# A helical minibinder on the alpha subunit of protocatechuate 3,4-dioxygenase

The target is the alpha subunit of protocatechuate 3,4-dioxygenase from Streptosporangium, or possibly one domain of it, and the starting design is an 86-residue minibinder. Every structure and outcome here reflects how a predictive model sees the interface, and none comes from an experiment.

Target: MLTPSQTVGPFYGHALPYAEGPFVVPEDHPDAIELHGRVTDGAGEPVPDALLEICQPGLFGRCATEADGSYRFRTARPDVYIPVLVFARGLLKPVWTRAYLTDEAPFLAQVDPLRRSTLVASPSGERSYRFDIRMQGEGETVFLDHAGYADPAS

Starting design: MVTYEDLLKMSPEERLAFAAEEAEDYPEILEKAERSAELAESPDEARMILLVYAGEVLAEKLGEGDFSDGETYFEFFAAVGEAMRR

In silico complex, binder last:
């Protein structure tokens, strides 16, 4: 817990990450999973000062990336996907994506087939999933608040 | 004329209410918000999306030069999202 009297100006920046943010559910939660990955820029370099937020019914998580761009959450297994919001230096607003735990969700059929796989997390262990986020460039993650994610009708 | 310092003095709930009032002046942002919210498959996801666009309204309202660096914008958008977490 931070005391509000310690900082003048944009105090929120120092308070946004918090120690329990990545640990959305207890370790012994019956549906606990790990969601992890790396955030990289258009050159493939790590984004070490990104902030990720996840939300699920009644659950909220927040995790800053490490120096190597890595992030990690312990959360509850979703029905289909976990919404992810990414804040990063150089963005004027956060960007919205989803980590799907299956490639069969109906919405994925509406996504450009060349980019669809960027929304699908890869199993990386028994209850662990890897979801990398590429902010720009080849293999750029689909962000749902950007135009052009949809399959151009054929 | 509202400044970044004025916004920092508001509670998170007050900022969201202010953004909602100001959104009437930004119909293009409202259209994006409505379109994006239609994609949401749960109330929590829809709320997350609407908070992003509330932040965009506030950023537009502040105009150029109201933020001294990009970290202030970044922290502000994340703080708006935290306010709606409750």
């Amino acid at each position: 817990m931070l005391t509000p009297s310690q900082t003048v100006g944009p105090f929120y920046g120092h308070a946004l990450p918090y120690a329990e943010g990545p640990f959305v559910v207890p370790e012994d939660h019956p549906d606990a999973i790990e969601l992890h990955g790396r955030v990289t820029d258009g050159a493939g370099e790590p984004v070490p000062d990104a902030l990720l937020e996840i939300c699920q019914p009644g659950l909220f998580g927040r995790c800053a990336t490490e120096a190597d761009g890595s992030y990690r959450f312990r959360t509850a297994r979703p029905d289909v996907y976990i919404p992810v919001l990414v804040f990063a230096r150089g963005l004027l607003k956060p960007v919205w994506t989803r980590a799907y735990l299956t490639d069969e969700a109906p919405f994925l059929a509406q996504v450009d087939p060349l980019r669809r796989s960027t929304l699908v997390a890869s199993p990386s262990g028994e209850r662990s999933y890897r979801f990398d986020i590429r902010m720009q460039g080849e293999g750029e993650t689909v962000f749902l608040d950007h135009a052009g994610y949809a399959d151009p009708a054929s | 004329m509202v400044t970044y310092e004025d916004l920092l003095k508001m509670s998170p709930e007050e900022r969201l209410a202010f953004a909602a009032e100001e959104a009437e002046d930004y119909p293009e942002i409202l259209e994006k918000a409505e379109r994006s919210a239609e994609l949401a498959e749960s109330p929590d996801e829809a709320r997350m999306i609407l908070l992003v666009y509330a932040g965009e309204v506030l950023a537009e309202k502040l105009g150029e030069g109201d933020f001294s660096d990009g970290e202030t914008y970044f922290e502000f958008f994340a703080a708006v999202g935290e306010a709606m977490r409750r």

The binder lays its fourth and fifth helices across the target's strands and neighboring loops. On helix 4, Glu45 forms hydrogen bonds with target Tyr81 and Trp96 and a salt bridge with target Arg98, while Met48, Ile49 and Val52 cover a largely nonpolar patch. On helix 5, Phe74 and Phe77 supply aromatic packing, and Glu82 pairs with target Arg62. Leu39, from helix 3, also reaches target Trp96.

Each mutant is built on, and compared with, the best design so far, called the baseline. All changes are in the binder.

## 1. Glu56Pro + Phe77Trp + Glu82Asp

Binder Glu56 rests against target Lys93, Phe77 against target Lys93 and Pro94, and Glu82 pairs with target Arg62. The mutant ranks worse than the starting design.

These contacts all survive, and Trp77 even adds target Phe87, so they do not explain the decline. Proline lacks a backbone NH and may unsettle helix 4.

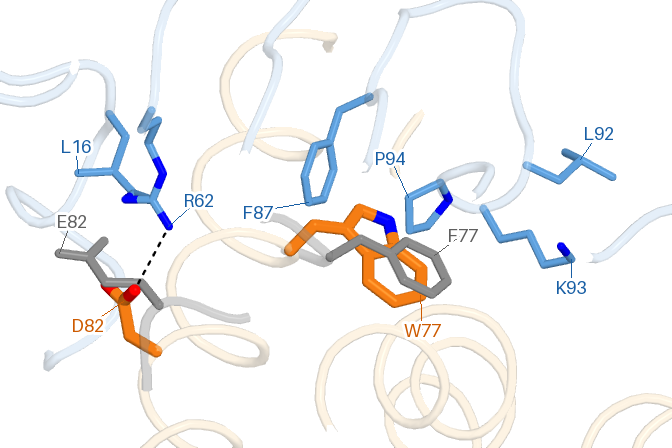
Phe77Trp and Glu82Asp near target Arg62, Phe87, Lys93 and Pro94, with old side chains gray, new ones orange and target residues blue. The close-ups each come from a single predicted structure, whose polar contacts are dashed; the text follows the consensus of the predictions, so the two can differ.

## 2. Asp44Thr + Glu45Val + Tyr53Arg

On helix 4, Asp44 touches target Gln56 and hydrogen-bonds to the backbone of target Gly58, Glu45 engages target Tyr81, Trp96 and Arg98, and Tyr53 grazes target Asp145. By the model, this mutant is far less likely to bind.

No reliable pose emerges. Valine can replace neither the hydrogen bonds nor the charge of Glu45, which makes it a plausible cause, though not an isolated one.

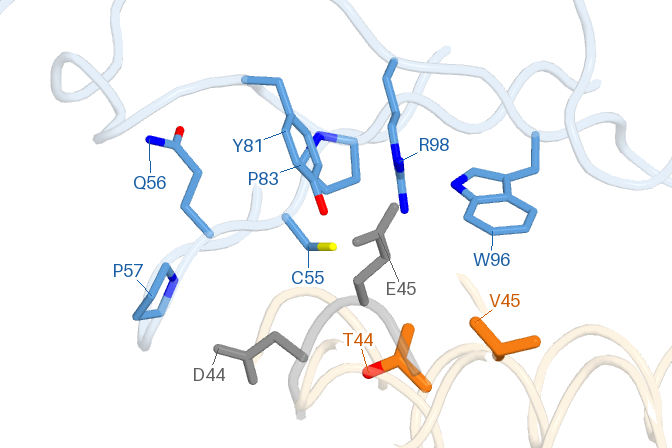
Glu45Val and Asp44Thr laid onto the baseline pose, near target Gln56, Tyr81, Trp96 and Arg98.

## 3. Glu45Ile + Glu75Lys + Phe77Leu

Besides its polar bonds, binder Glu45 packs against target Pro83. Glu75 brushes target Gly13 and Leu16, and Phe77 covers target Lys93 and Pro94. The modelled interaction gets much weaker.

The binder cannot be placed with confidence. Isoleucine offers nothing polar to target Arg98, and the smaller side chain at 77 may add to the loss.

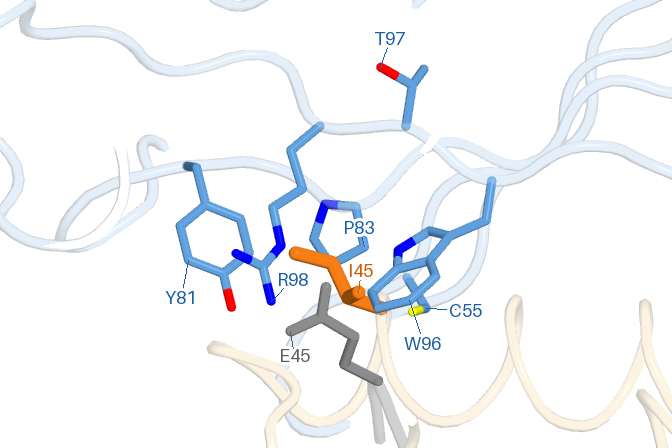
Glu45Ile laid onto the baseline pose, near target Tyr81, Pro83, Trp96 and Arg98.

## 4. Glu41Asp + Tyr53Glu + Phe74Leu

Binder Glu41, in the loop before helix 4, leans on target Tyr81. Tyr53 lies just within reach of target Asp145, and Phe74 sits on target Leu51 and Phe87. Together the changes are predicted to be very harmful.

The pose becomes uncertain. Shorter reach at 41, repulsion between Glu53 and target Asp145, and loss of the ring at 74 could each contribute.

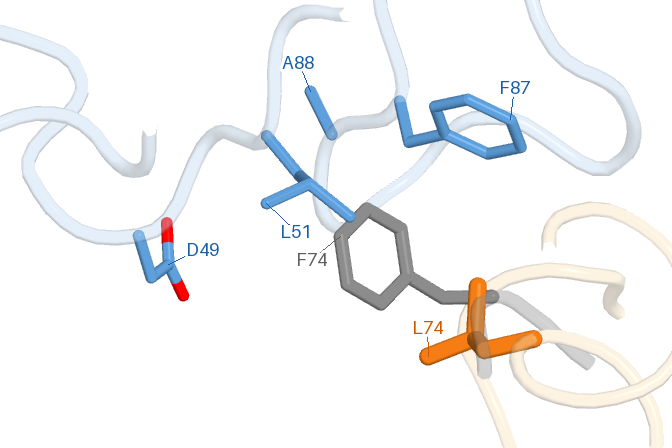
Phe74Leu laid onto the baseline pose, near target Leu51, Phe87 and Ala88.

## 5. Phe74Leu + Phe77Glu + Glu82Lys

Along helix 5, Phe74 meets target Leu51 and Phe87, Phe77 meets target Lys93 and Pro94, and Glu82 pairs with target Arg62. This combination ranks worse.

The binder shifts, and none of the new residues keeps a steady target contact. Binder Met48 also leaves target Trp96, and Ala78 leaves target Leu16. Removing both rings while reversing the charge facing Arg62 probably loosens the whole helix.

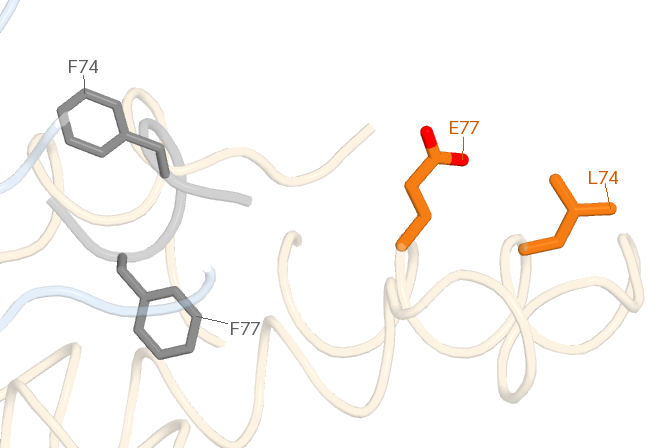
Phe74Leu and Phe77Glu with the old binder laid onto the new pose, where no target residue is close enough to draw.

## 6. Leu39Asp + Met48Arg + Ala78Trp

Binder Leu39 packs against target Trp96 and Tyr149, Met48 lies among target Cys55, Pro83, Leu85 and Trp96, and Ala78 touches target Leu16. Predicted binding becomes far less likely.

The model settles on no dependable arrangement. Charges at 39 and 48 would be costly to bury against nonpolar surfaces, and tryptophan may be too large for position 78.

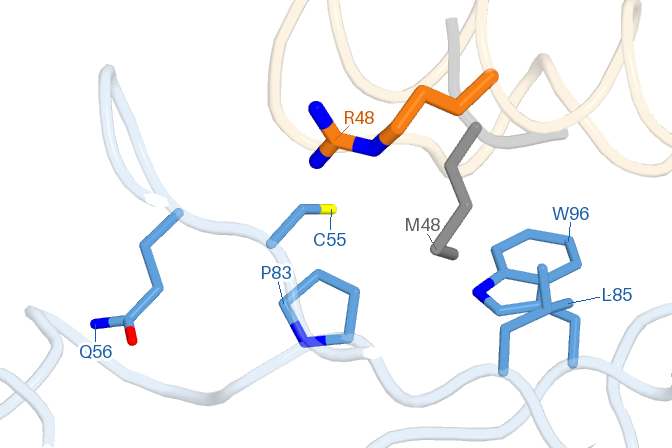
Met48Arg laid onto the baseline pose, near target Cys55, Pro83, Leu85 and Trp96.

## 7. Glu45Met + Glu75Val

Binder Glu45 bonds to target Tyr81, Trp96 and Arg98, while Glu75 only skims target Gly13 and Leu16. The mutant ranks far worse.

Again the placement is unreliable. Methionine has ample reach but no carboxylate. Since all three nonpolar replacements at 45 lose the pose, its polar bonds are probably essential, although each replacement comes with other changes.

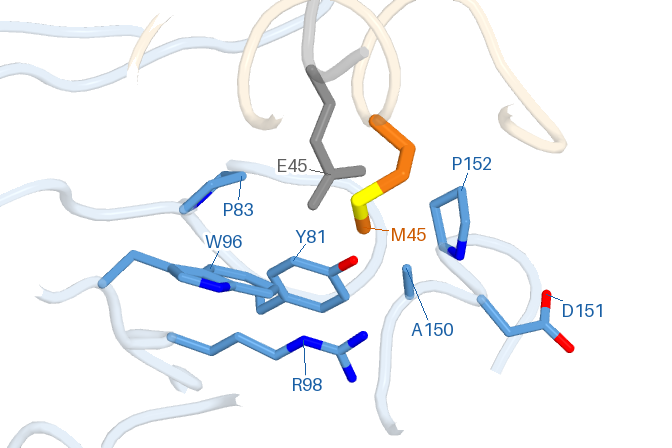
Glu45Met near target Tyr81, Pro83, Trp96 and Arg98.

## 8. Glu34Arg + Ala78Asp

Glu34, on helix 3, has no lasting target contact, and Ala78, on helix 5, touches target Leu16. The pair is predicted to be harmless, with no clear gain, so the baseline stays.

Arg34 remains uninvolved. Asp78 keeps Leu16 and forms a salt bridge with target Arg62, while binder Glu82 loses its own, so one acid appears to stand in for another. Binder Glu45 and Met48 stop packing against target Trp96, and Met48 gains target Ile54.

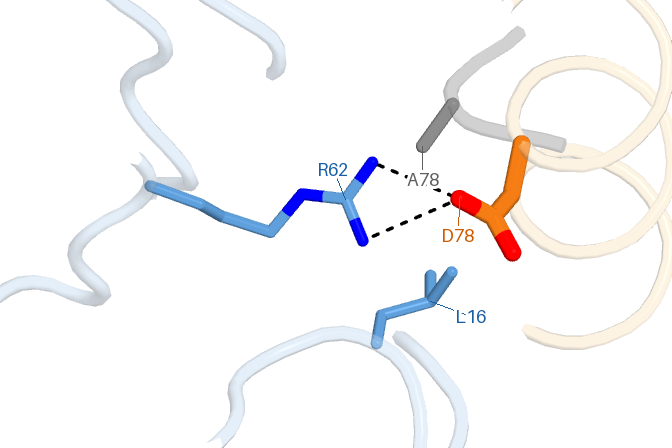
Ala78Asp near target Leu16 and Arg62, with the old binder laid onto the new pose.

## 9. Met48Ile + Arg85Ile

Binder Met48 nestles among target Cys55, Pro83, Leu85 and Trp96, and Arg85 lies against target Phe60. The modelled interaction weakens.

Ile85 retains Phe60, but Ile48 no longer reaches Pro83 or Leu85. Binder Glu41 gains a hydrogen bond to target Tyr81, while Asp44 loses its bond to target Gly58 and Phe74 leaves target Leu51. A short, branched side chain probably fills the patch less well than flexible methionine.

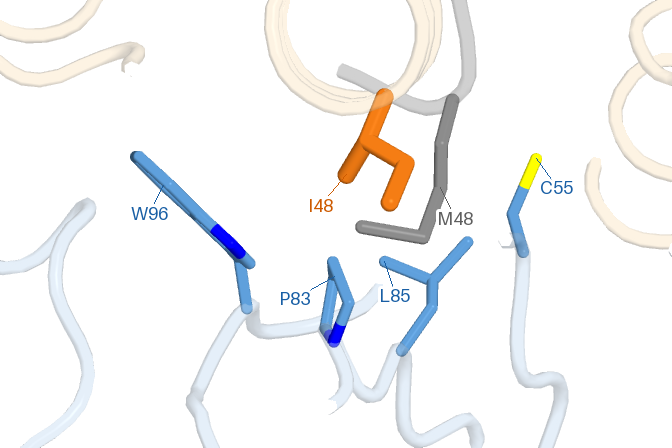
Met48Ile near target Cys55, Pro83, Leu85 and Trp96.

## 10. Asp44Ala + Phe74Tyr

Binder Asp44 contacts target Gln56 and the Gly58 backbone, and Phe74 contacts target Leu51 and Phe87. The mutant ranks about level with the baseline and is not adopted.

Ala44 gives up the hydrogen bond but packs against target Gln56 and Pro57, suggesting that the bond is dispensable. Tyr74 keeps only Phe87. Both mutants with leucine at 74 rank lower, so an aromatic ring may be what counts there.

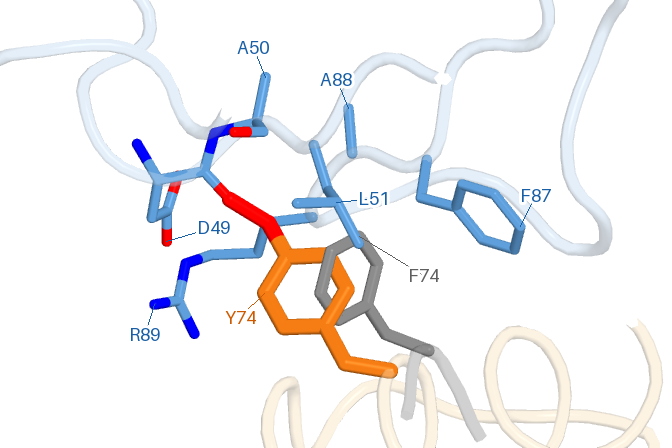
Phe74Tyr near target Leu51, Phe87, Ala88 and Arg89.

## 11. Asp44Glu + Gly81Ser

Binder Asp44 sits at target Gln56 and Gly58, whereas Gly81, on helix 5, makes no steady contact. By the model, the mutant is more likely to bind, and both changes enter the baseline.

The longer Glu44 keeps the Gly58 hydrogen bond and packs against target Cys55 and Pro57. Ser81 adds a hydrogen bond to target Glu53 and may also steady its helix better than glycine. Elsewhere, binder Ser36 gains target Trp96, Leu51 gains target Phe87, and Met48 trades Trp96 for target Ile54. Either change could account for the improvement.

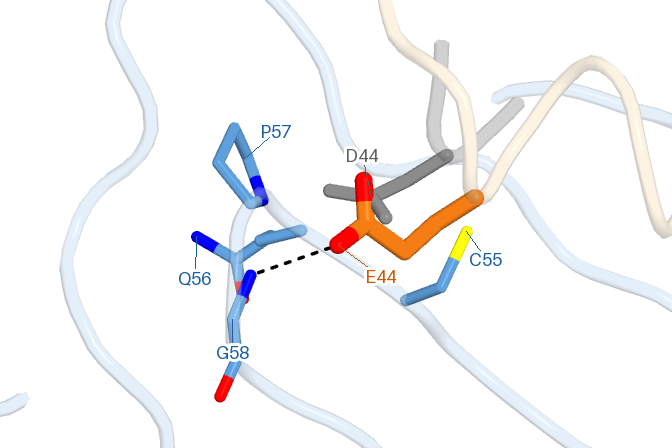
Asp44Glu near target Cys55, Gln56, Pro57 and Gly58.

## 12. Arg15Lys + Leu39Phe + Phe67Tyr

Arg15, on helix 2, grazes target Phe11. Leu39 now packs against target Trp96 and Phe107, with a backbone hydrogen bond to target Arg98, and the loop residue Phe67 touches target Leu92. The modelled interaction is much weaker than the new baseline's.

Phe39 keeps Arg98 and Phe107 but loses Trp96, and Lys15 and Tyr67 make no steady contact. Binder Ser36 also leaves Trp96, and Tyr73 leaves target Phe87 and Leu91. Packing thus thins in separate regions, perhaps partly because a rigid ring fits position 39 poorly.

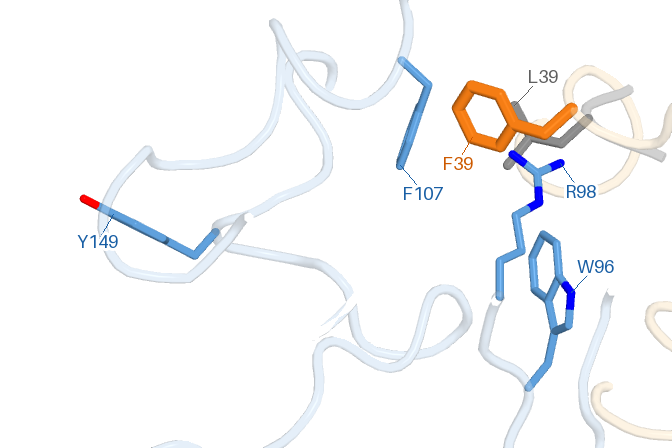
Leu39Phe near target Trp96, Arg98, Phe107 and Tyr149.

## 13. Val52Ala + Ala83Asp

Val52, on helix 4, touches target Lys93, Pro94 and Asp145, while Ala83, on helix 5, has no regular partner. These changes are predicted to be harmful.

Ala52 reaches only target Leu85, and Asp83 finds no partner. Binder Glu41 gains a salt bridge to target Arg98, and Ser81 gains target Arg62 and Phe87, but Glu44 loses its Gly58 bond and Met48 leaves target Ile54 and Val84. Alanine probably leaves the space beside Pro94 underfilled.

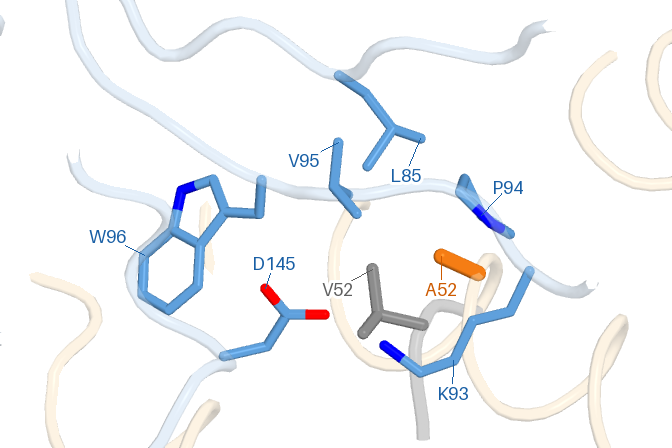
Val52Ala near target Leu85, Lys93, Pro94 and Asp145.

## 14. Glu41Ile + Glu56His

Binder Glu41 lies against target Tyr81, and Glu56 against target Lys93. The mutant ranks far below the baseline.

No trustworthy pose is found. Both changes remove an acid near a basic target residue, Arg98 or Lys93. Charge may not be the whole story, since the mutant containing Glu41Asp also loses its pose, and side-chain length could matter too.

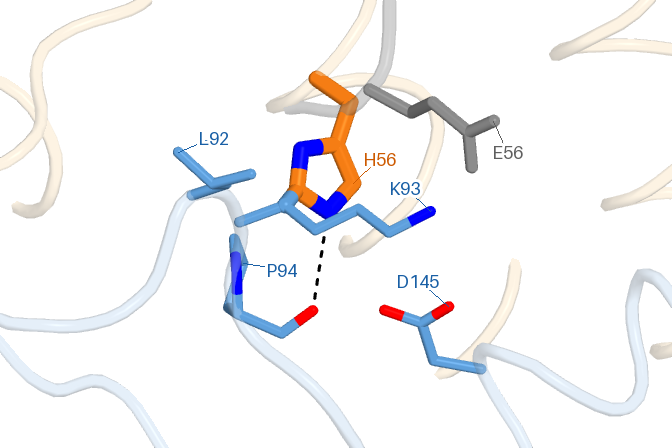
Glu56His near target Leu92, Lys93, Pro94 and Asp145.

## 15. Leu8Met + Lys32Arg + Tyr53Phe

Leu8, on helix 1, and Lys32, on helix 3, have no steady target contacts, while Tyr53 packs against target Asp145. The set is predicted to be helpful and is carried forward.

Met8 reaches target His14, and Phe53 no longer holds a contact. Arg32 comes close to target Lys93, a like-charge pairing that should be unfavorable. The added packing at His14 may help, but the contacts explain this gain poorly.

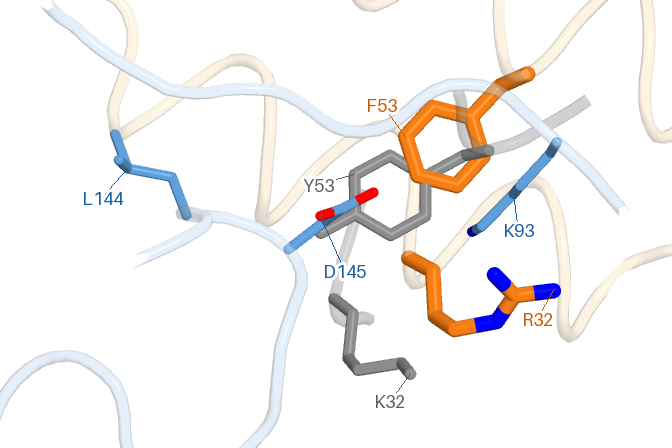
Tyr53Phe and Lys32Arg near target Lys93, Leu144 and Asp145.

## 16. Val52Ala + Ala78Val + Ala79Gln

In this baseline, binder Val52 covers target Leu85 and Pro94. Ala78 touches target Phe87 and makes a backbone hydrogen bond to target Arg62, and Ala79 has no stable contact. Binding becomes less likely, by the model.

The pose moves. Ala52 keeps only Leu85, Val78 exchanges its partners for target Leu16, and Gln79 stays unengaged. Binder Phe74 leaves target Leu51, while Arg32 packs against target Lys93. Both mutants containing Val52Ala decline, which points to lost packing at 52, although branching at 78 may contribute.

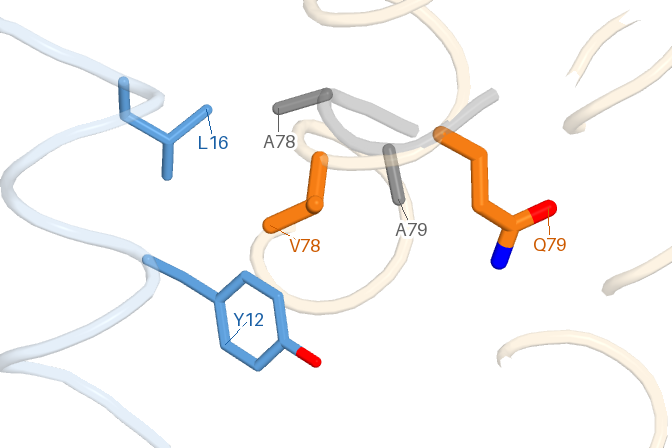
Ala78Val and Ala79Gln near target Tyr12 and Leu16, with the old binder laid onto the new pose.

## The resulting design

The best design is mutant 15, which carries Leu8Met + Lys32Arg + Asp44Glu + Tyr53Phe + Gly81Ser. It ranks far better than the start, and its interface is predicted with confidence.

Final design: MVTYEDLMKMSPEERLAFAAEEAEDYPEILERAERSAELAESPEEARMILLVFAGEVLAEKLGEGDFSDGETYFEFFAAVSEAMRR

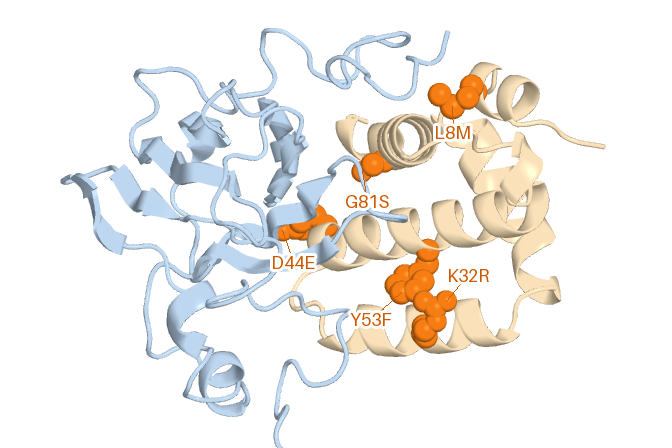
The final complex, with the target pale blue, the binder pale orange and side chains that differ from the start as orange spheres.

## What this target wants from a binder

The predictions favor nonpolar packing flanked by well-placed acids, though each preference is inferred from combined changes. The clearest is glutamate at binder position 45, facing target Tyr81, Trp96 and Arg98. Glutamates at 41 and 56 and an acid at 82 or 78 complement target Arg98, Lys93 and Arg62, respectively.

Over the nonpolar surface from target Leu85 to Trp96, the model prefers binder Leu39, Met48 and Val52, with an aromatic ring at 74 and phenylalanine at 77. Glu44 with Ser81, which bonds to target Glu53, is a favored addition, as is the less easily explained set of Met8, Arg32 and Phe53.

The predictions argue against nonpolar residues at binder position 45, charges at 39 or 48, a smaller side chain at 52, leucine at 74 and tryptophan or valine at 78.